Antibody Recognition of a MarR-Type Helix-Turn-Helix Protein

The target is an HTH marR-type domain-containing protein from unclassified Rhodococcus.

Target sequence: MTQYTVLLTLSDVPDMSGAQLARSCGVTQQSMAGVLNGLHRKRLIARQQSDTHGRVVLSNITSEGSLVLGRALIDVERVERTLAGSFTPEEHAAFCDFLVRTSAVFTGDALD

Starting antibody, heavy then light variable domain, each numbered sequentially from its first residue: VH: QVQLVQSGAEVKKPGASVKVSCKASGYTSTDYAIHWVRQAPGQGLEYMGWINPDNGRTNYAQKFQGRVTMTRDTSISTVYMEVRRLRSDDTAVYYCATPRRMRFVWGQGTLVTVSS VL: DIVMTQSPSSLSASVGDRVTITCRASQNIGHDLHWYQHEPGKAPKLLIYAADLLKGGVTSRFSGSGSGTDFTLTISTLQPEDFATYYCLQTFTTLYTFGGGTKVDIK

Computed backbone of the complex, before any changes:
Amino acid sequence: MTQYTVLLTLSDVPDMSGAQLARSCGVTQQSMAGVLNGLHRKRLIARQQSDTHGRVVLSNITSEGSLVLGRALIDVERVERTLAGSFTPEEHAAFCDFLVRTSAVFTGDALD
Amino acid sequence: QVQLVQSGAEVKKPGASVKVSCKASGYTSTDYAIHWVRQAPGQGLEYMGWINPDNGRTNYAQKFQGRVTMTRDTSISTVYMEVRRLRSDDTAVYYCATPRRMRFVWGQGTLVTVSS
Amino acid sequence: DIVMTQSPSSLSASVGDRVTITCRASQNIGHDLHWYQHEPGKAPKLLIYAADLLKGGVTSRFSGSGSGTDFTLTISTLQPEDFATYYCLQTFTTLYTFGGGTKVDIK
């Protein structure tokens, strides 16, 4: 279960509950709650209460989340073009997840 | 691979409504949002909004708020887009589309003609 | 909603010309900008995704550049089949937005 996978899902499908995300990713709601908390602390997702289901919290990707996800996808695709080959789906996801998990380190600007 | 198949062309009179279907097939997941886009003759592409087919939630572009309704039937992997109070400037080809990695996979389009 | 301002709205060009089309977003959208070619009666055709990545099977005459708010599509050497309308699309927010389009006509 990865932060990248959650961001990718939310970029394709807005307004998802923790239960829907857990089902989509094949994990427990408890495991998903940990991933969502991490993403929320980094401001990569927003959470809001559902208008129609008062106790249900819906997640959406934020502006920062979209930038981080887009950067990760672009970076990995450029590496694949340079290597003239493709990562397996698992390698691709792992690489993207590494870039998402370290985003504060990579996107934290260092004066060069 | 996902395919989106839309219902056939329709001719309507002003004031009527039209309901266009979009059926997803060829993929094992129904978790992807379905977006709707139209193009009137001689006009640009116009984004209408989306439906989350898993939970039925929708969001409509401001121009269409109040006139457009999107619904779904999960048992047949189908979403519907309805435009009410049709006017002649609603004549357009209507497309459903689903995003994949920030790209669309498009339905074939449905021509809706509104004429008296 | 994010506003996408595309320019020019139309242009006339000859085969062999270099064509440049721009889009400006009303807010920073990172690289979440895509370029489509559209011919009446067909579904839109993706040319460039994520601002500057050429879709497989698309001729390298097309290129994209930019990030943040300002984006450019370039056709290096215009061919007869390139006379069409071009659109940018932002997918940064949950409601997407097309630019107004650029019609490329024969001079």

Every structure and outcome described here was computed by a model; none was measured in an experiment.

Step 1. The edit was light G30D, in CDR-L1. The glycine made only slight contact with target L67, a helix residue. With light G30D in place, binding to the target was predicted to be much weaker than for the baseline, which here was the starting antibody and which stayed in use. The model could not settle on a position for the aspartate. A likely reason is that a charged side chain gains nothing beside a greasy leucine.

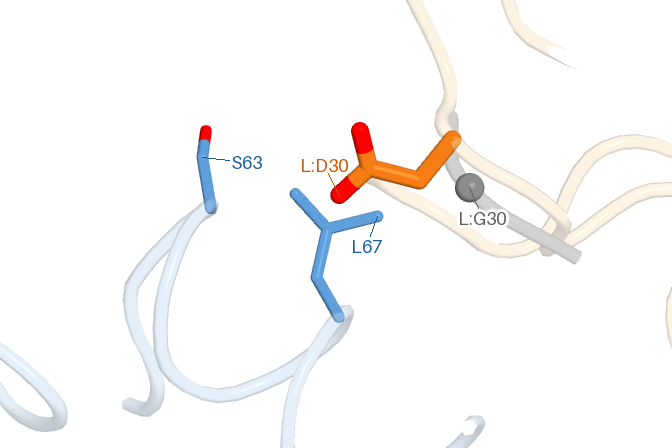
Light G30D, with the old side chain in gray, the new one in orange and target residues S63 and L67 in blue. Throughout, dashed lines are the polar contacts of just the one model drawn; the text goes by what most predictions agree on, which may be fewer bonds.

Step 2. The edit was heavy R57E, in CDR-H2. The arginine packed against target D15 and L58 and formed a salt bridge with D15. Introducing heavy R57E was predicted to give much looser binding, so the baseline was kept. The glutamate had no reliable placement. The edit reversed the charge facing an acidic residue, so repulsion probably replaced attraction.

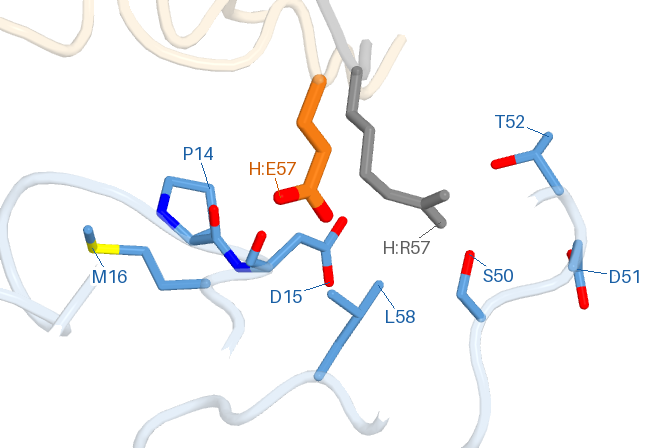
Heavy R57E laid onto the earlier design's pose, near target residues D15 and L58.

Step 3. Two edits were made together in CDR-L3: light F92E + T94L. F92 packed against target S63, S66 and L67 on a helix, while T94 packed against P14 in a loop. The bottom line on light F92E + T94L was much poorer predicted binding, and the baseline stood. Neither new side chain could be positioned confidently. An acid is a poor replacement for an aromatic ring against L67, which may account for part of the loss, but the step cannot divide the blame between the two edits.

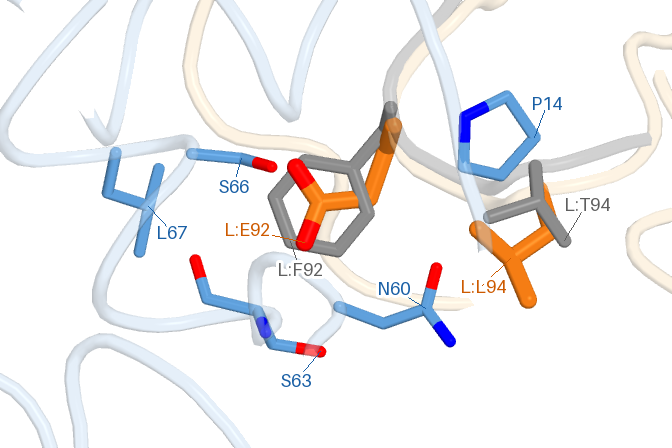
Light F92E + T94L laid onto the earlier design's pose, near target residues P14, S63, S66 and L67.

Step 4. The edit was heavy N52V, in CDR-H2. The asparagine packed against target V13, and its side chain hydrogen-bonded to the backbone of P14. Binding to the target was then examined for the heavy N52V variant, and the predicted result was a large loss relative to the baseline, which was retained. The valine's position was left unresolved. Valine could still suit V13, but its side chain cannot hydrogen-bond, and that is the probable cost.

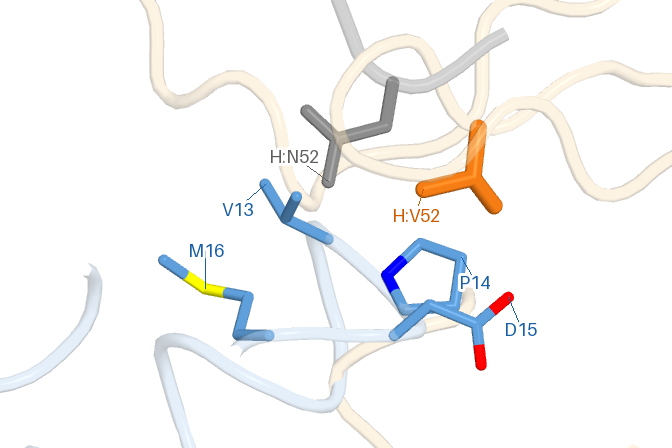
Heavy N52V laid onto the earlier design's pose, near target residues V13 and P14.

Step 5. The edit was heavy N55D, also in CDR-H2. The asparagine side chain hydrogen-bonded to the backbone of target D15. On assessment, the binder with heavy N55D was predicted to underperform the baseline, by a plain rather than a large margin, and was set aside. The aspartate was not placed with confidence. The sizes are nearly equal, so the likelier problem is a new negative charge close to the acidic D15.

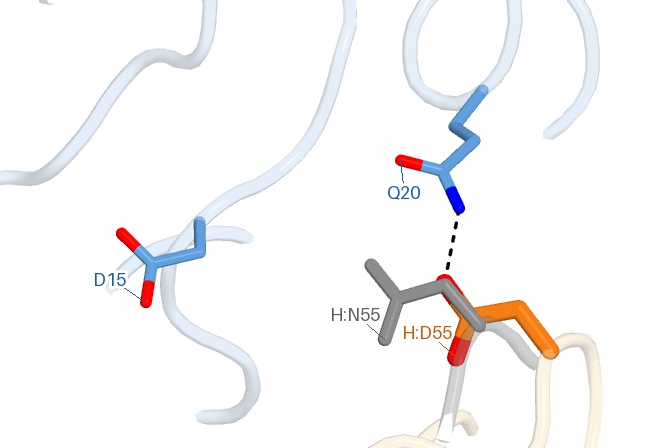
Heavy N55D near target residues D15 and Q20.

Step 6. The edit was heavy P99S, in CDR-H3. The proline packed against target D12, at the end of a helix. Against the target, the heavy P99S variant was predicted to perform better than the baseline, and it became the new baseline. The serine itself touched D12 only lightly. Elsewhere, heavy R101 gained a salt bridge with E77, W50 packed against D15, and the backbone of T30 hydrogen-bonded to Q20; contacts from Y32 and A33 to D12 and from N52 to V13 were lost. The benefit therefore probably came from how the neighboring residues settled, not from serine's own packing.

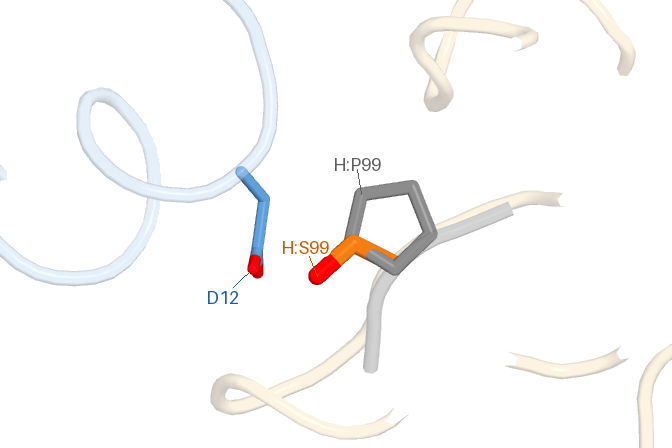
Heavy P99S near target residue D12.

Step 7. The edit was heavy A33R, in CDR-H1. In the new baseline, the alanine packed against target V13. With heavy A33R in place, predicted binding was much weaker than for the baseline, which was unchanged. No dependable position emerged for the arginine. A long, charged side chain probably does not fit where a small one met a hydrophobic valine.

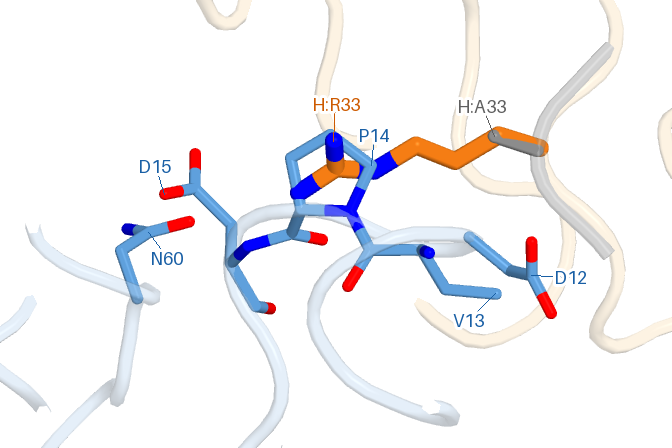
Heavy A33R laid onto the earlier design's pose, near target residues D12, V13 and P14.

Step 8. The edit was heavy N52K, returning to the CDR-H2 position of step 4. The asparagine side chain now hydrogen-bonded to the backbone of target P14 and D15, and also to Q20. Introducing heavy N52K was predicted to loosen binding greatly, and the baseline remained. The lysine could not be located reliably. Lysine is polar, as valine is not, yet it is longer and charged, and it probably cannot reproduce asparagine's set of hydrogen bonds.

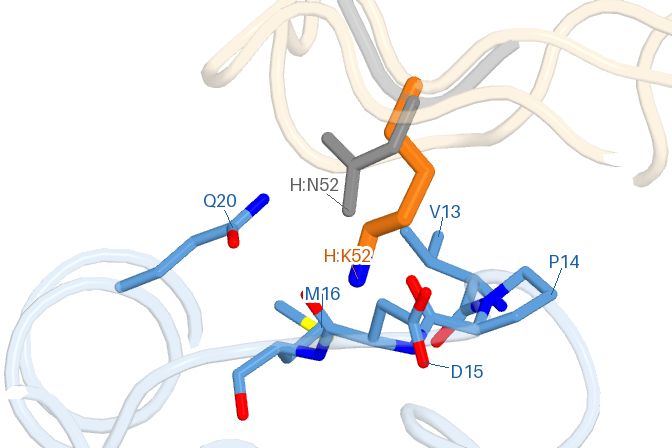
Heavy N52K laid onto the earlier design's pose, near target residues P14, D15 and Q20.

Step 9. The edit was heavy S99A, in CDR-H3, where the serine lightly touched target D12. The bottom line on heavy S99A was much poorer binding, as predicted, and the serine was kept. The alanine touched D12 just as lightly, but salt bridges from heavy R101 to E77 and E80, and from R103 to E77, disappeared. The edit removed little more than a hydroxyl, so that polar group seems to matter, though the contacts do not show how it supports the arginines.

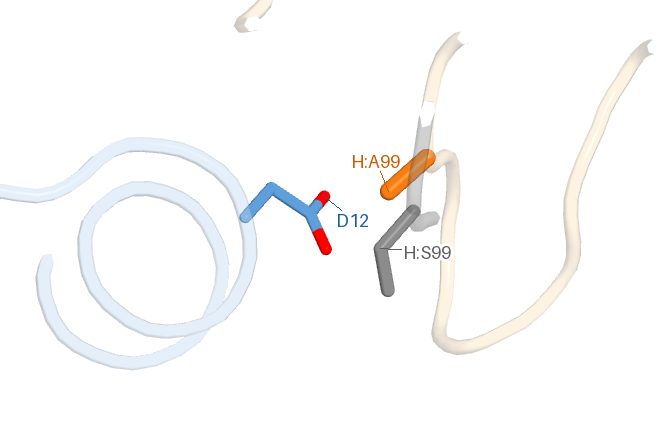
Heavy S99A near target residue D12.

Step 10. The edit was light K55R, in CDR-L2. The lysine had no steady contact with the target. Binding was examined for the light K55R variant, and the prediction was a large loss relative to the baseline, which was carried on. The arginine had no trustworthy placement. Both side chains are positively charged, and the contacts offer no explanation for the result.

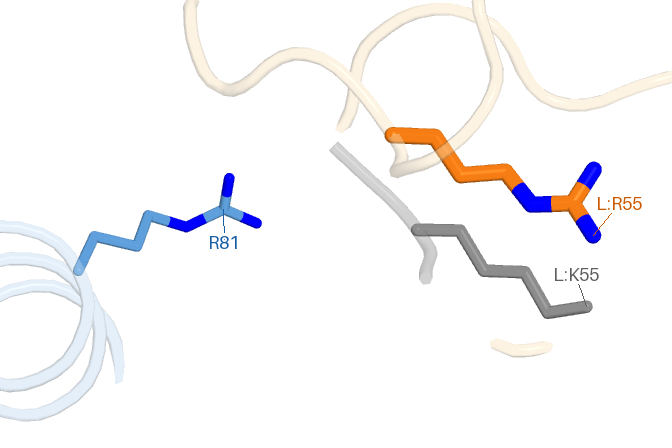
Light K55R near target residue R81.

Step 11. Two edits were combined: heavy S99I, in CDR-H3, and light K55P, in CDR-L2. S99 lightly touched target D12, and K55 made no steady contact. On assessment, the binder with heavy S99I + light K55P was predicted to underperform the baseline by a wide margin, and neither edit was kept. I99 still only grazed D12, and P55 brushed I74 and E77. The whole pose shifted, and hydrogen bonds from heavy T30 to Q20, N52 to P14 and N55 to D15 were lost. A bulky, greasy isoleucine may sit badly beside an acid, but the two edits cannot be separated.

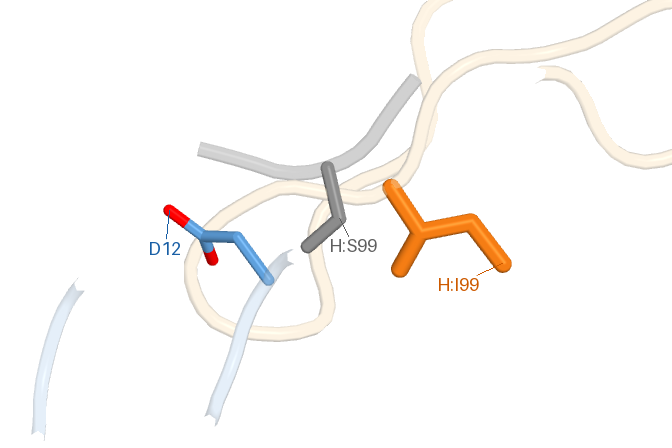
Heavy S99I near target residue D12.

Step 12. The edit was heavy R101F, in CDR-H3. The arginine packed against target L8, hydrogen-bonded to D12 through its backbone, and formed salt bridges with E77 and E80. Against the target, the heavy R101F variant was predicted to perform far worse than the baseline, so the arginine stayed. The phenylalanine's position was uncertain. It could in principle pack against L8, but it has no charge to offer two glutamates, which probably explains the loss.

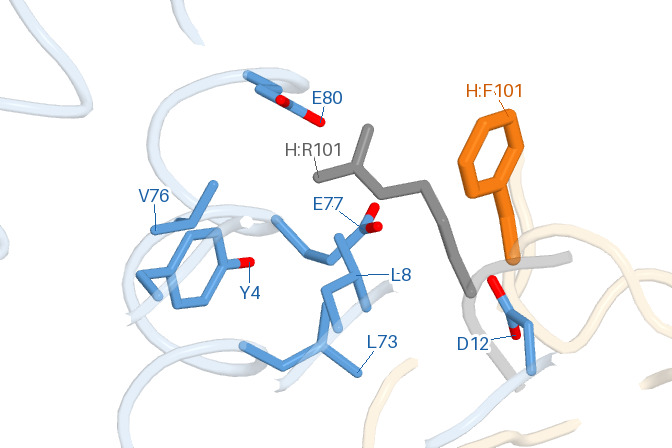
Heavy R101F laid onto the earlier design's pose, near target residues L8, D12, E77 and E80.

Step 13. The edit was light D52I, in CDR-L2. The aspartate formed a salt bridge with target R78, on a helix. With light D52I in place, binding was predicted to be stronger than for the baseline, and the edit was carried forward. The isoleucine gave up the salt bridge and packed against I74. Light A50 and L53 also pack there, so a greasy side chain probably suits this patch better than a charged one.

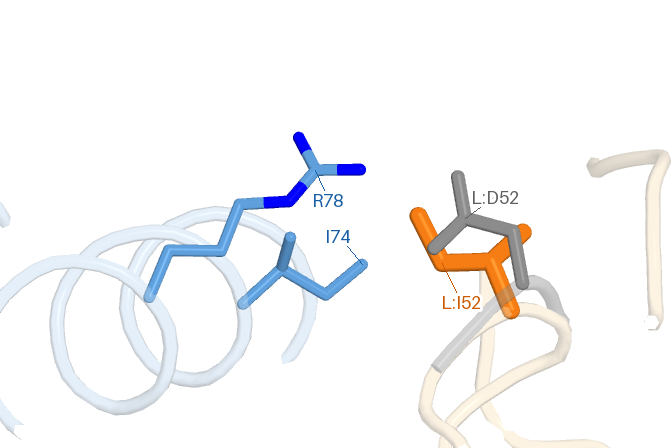
Light D52I near target residues I74 and R78.

Step 14. The edit was light F92Y, in CDR-L3. The phenylalanine packed against target S63, S66 and L67. Introducing light F92Y was predicted to give looser binding, a plain loss, and phenylalanine was retained. The tyrosine packed against the same three residues, so the contacts do not explain the difference. The added hydroxyl may be unwelcome near L67.

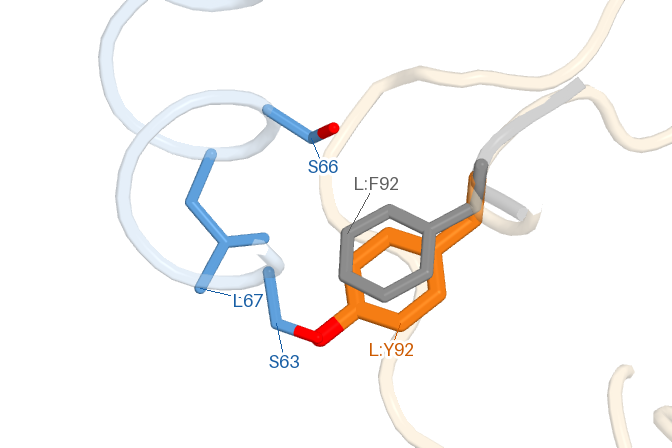
Light F92Y near target residues S63, S66 and L67.

Step 15. Two edits were made together: heavy P53F, in CDR-H2, and light Y96R, in CDR-L3. P53 had no steady contact with the target, and Y96 only skimmed S11. The bottom line on heavy P53F + light Y96R was improved predicted binding, and both edits entered the baseline. F53 still had no steady contact, while the R96 side chain hydrogen-bonded to the backbone of S11. The backbone of light F92 gained a hydrogen bond to S66, and heavy M102 lost its packing on L73. The new polar contact from R96 is a plausible source of the gain, but the edits were never tested apart.

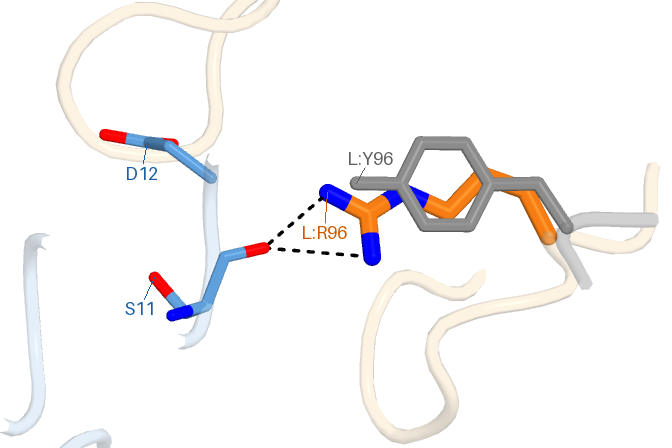
Light Y96R near target residues S11 and D12.

Step 16. Two edits were paired: heavy N55Y, in CDR-H2, and light A50I, in CDR-L2. The N55 side chain hydrogen-bonded to the backbone of target D15, and A50 packed against I74. Binding was examined for the heavy N55Y + light A50I variant, and the prediction was a plain loss relative to the baseline, which was left as it was. Y55 hydrogen-bonded to S17 and packed against Q20 and H53; I50 packed against L73 and I74; heavy M102 reached S11. Heavy W50, however, lost its packing on D15. The larger side chains made new contacts, but these probably did not repay what was given up around D15. The blame remains shared.

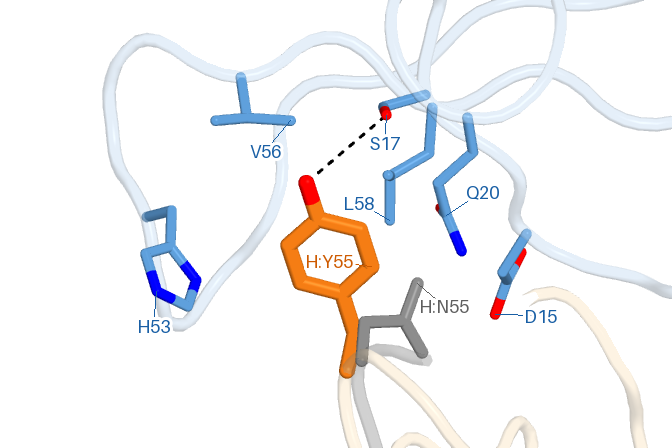
Heavy N55Y near target residues D15, S17, Q20 and H53.

The best design by prediction was the one reached at step 15, carrying heavy P53F + P99S and light D52I + Y96R. It was predicted to bind far better than the starting antibody.

Final antibody, heavy then light variable domain: VH: QVQLVQSGAEVKKPGASVKVSCKASGYTSTDYAIHWVRQAPGQGLEYMGWINFDNGRTNYAQKFQGRVTMTRDTSISTVYMEVRRLRSDDTAVYYCATSRRMRFVWGQGTLVTVSS VL: DIVMTQSPSSLSASVGDRVTITCRASQNIGHDLHWYQHEPGKAPKLLIYAAILLKGGVTSRFSGSGSGTDFTLTISTLQPEDFATYYCLQTFTTLRTFGGGTKVDIK

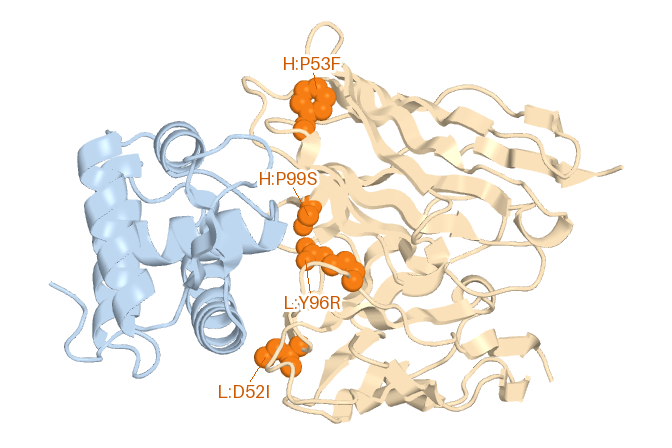
The whole final complex, with the target in pale blue, the binder in pale orange and the side chains that differ from the start as orange spheres.

The predictions favor a heavy chain that holds the target's loop from V13 to D15 with short, polar side chains. Asparagine at 52 is favored over valine or lysine, and asparagine at 55 over aspartate; tyrosine at 55 also fell short, though only alongside another edit. Position 33 calls for a small residue, and position 57 for a positive charge to meet D15, not a negative one. At 99, serine is favored over proline and alanine, and isoleucine fared poorly in a paired step. Arginine at 101 should be kept to answer E77.

On the light chain, the predictions favor a greasy side chain at 52 against I74, and phenylalanine at 92 against S63, S66 and L67, where even tyrosine cost something. An acid at 30 is best avoided. Arginine at 96 looks promising for reaching S11, with the doubt that it arrived together with heavy P53F. Lysine at 55 is best left alone, although its contacts do not say why. Overall, this target appears to want charge opposite its acids, compact polar groups along its loop and greasy surfaces on its helices, and added bulk or added contacts alone are no sign of a better binder.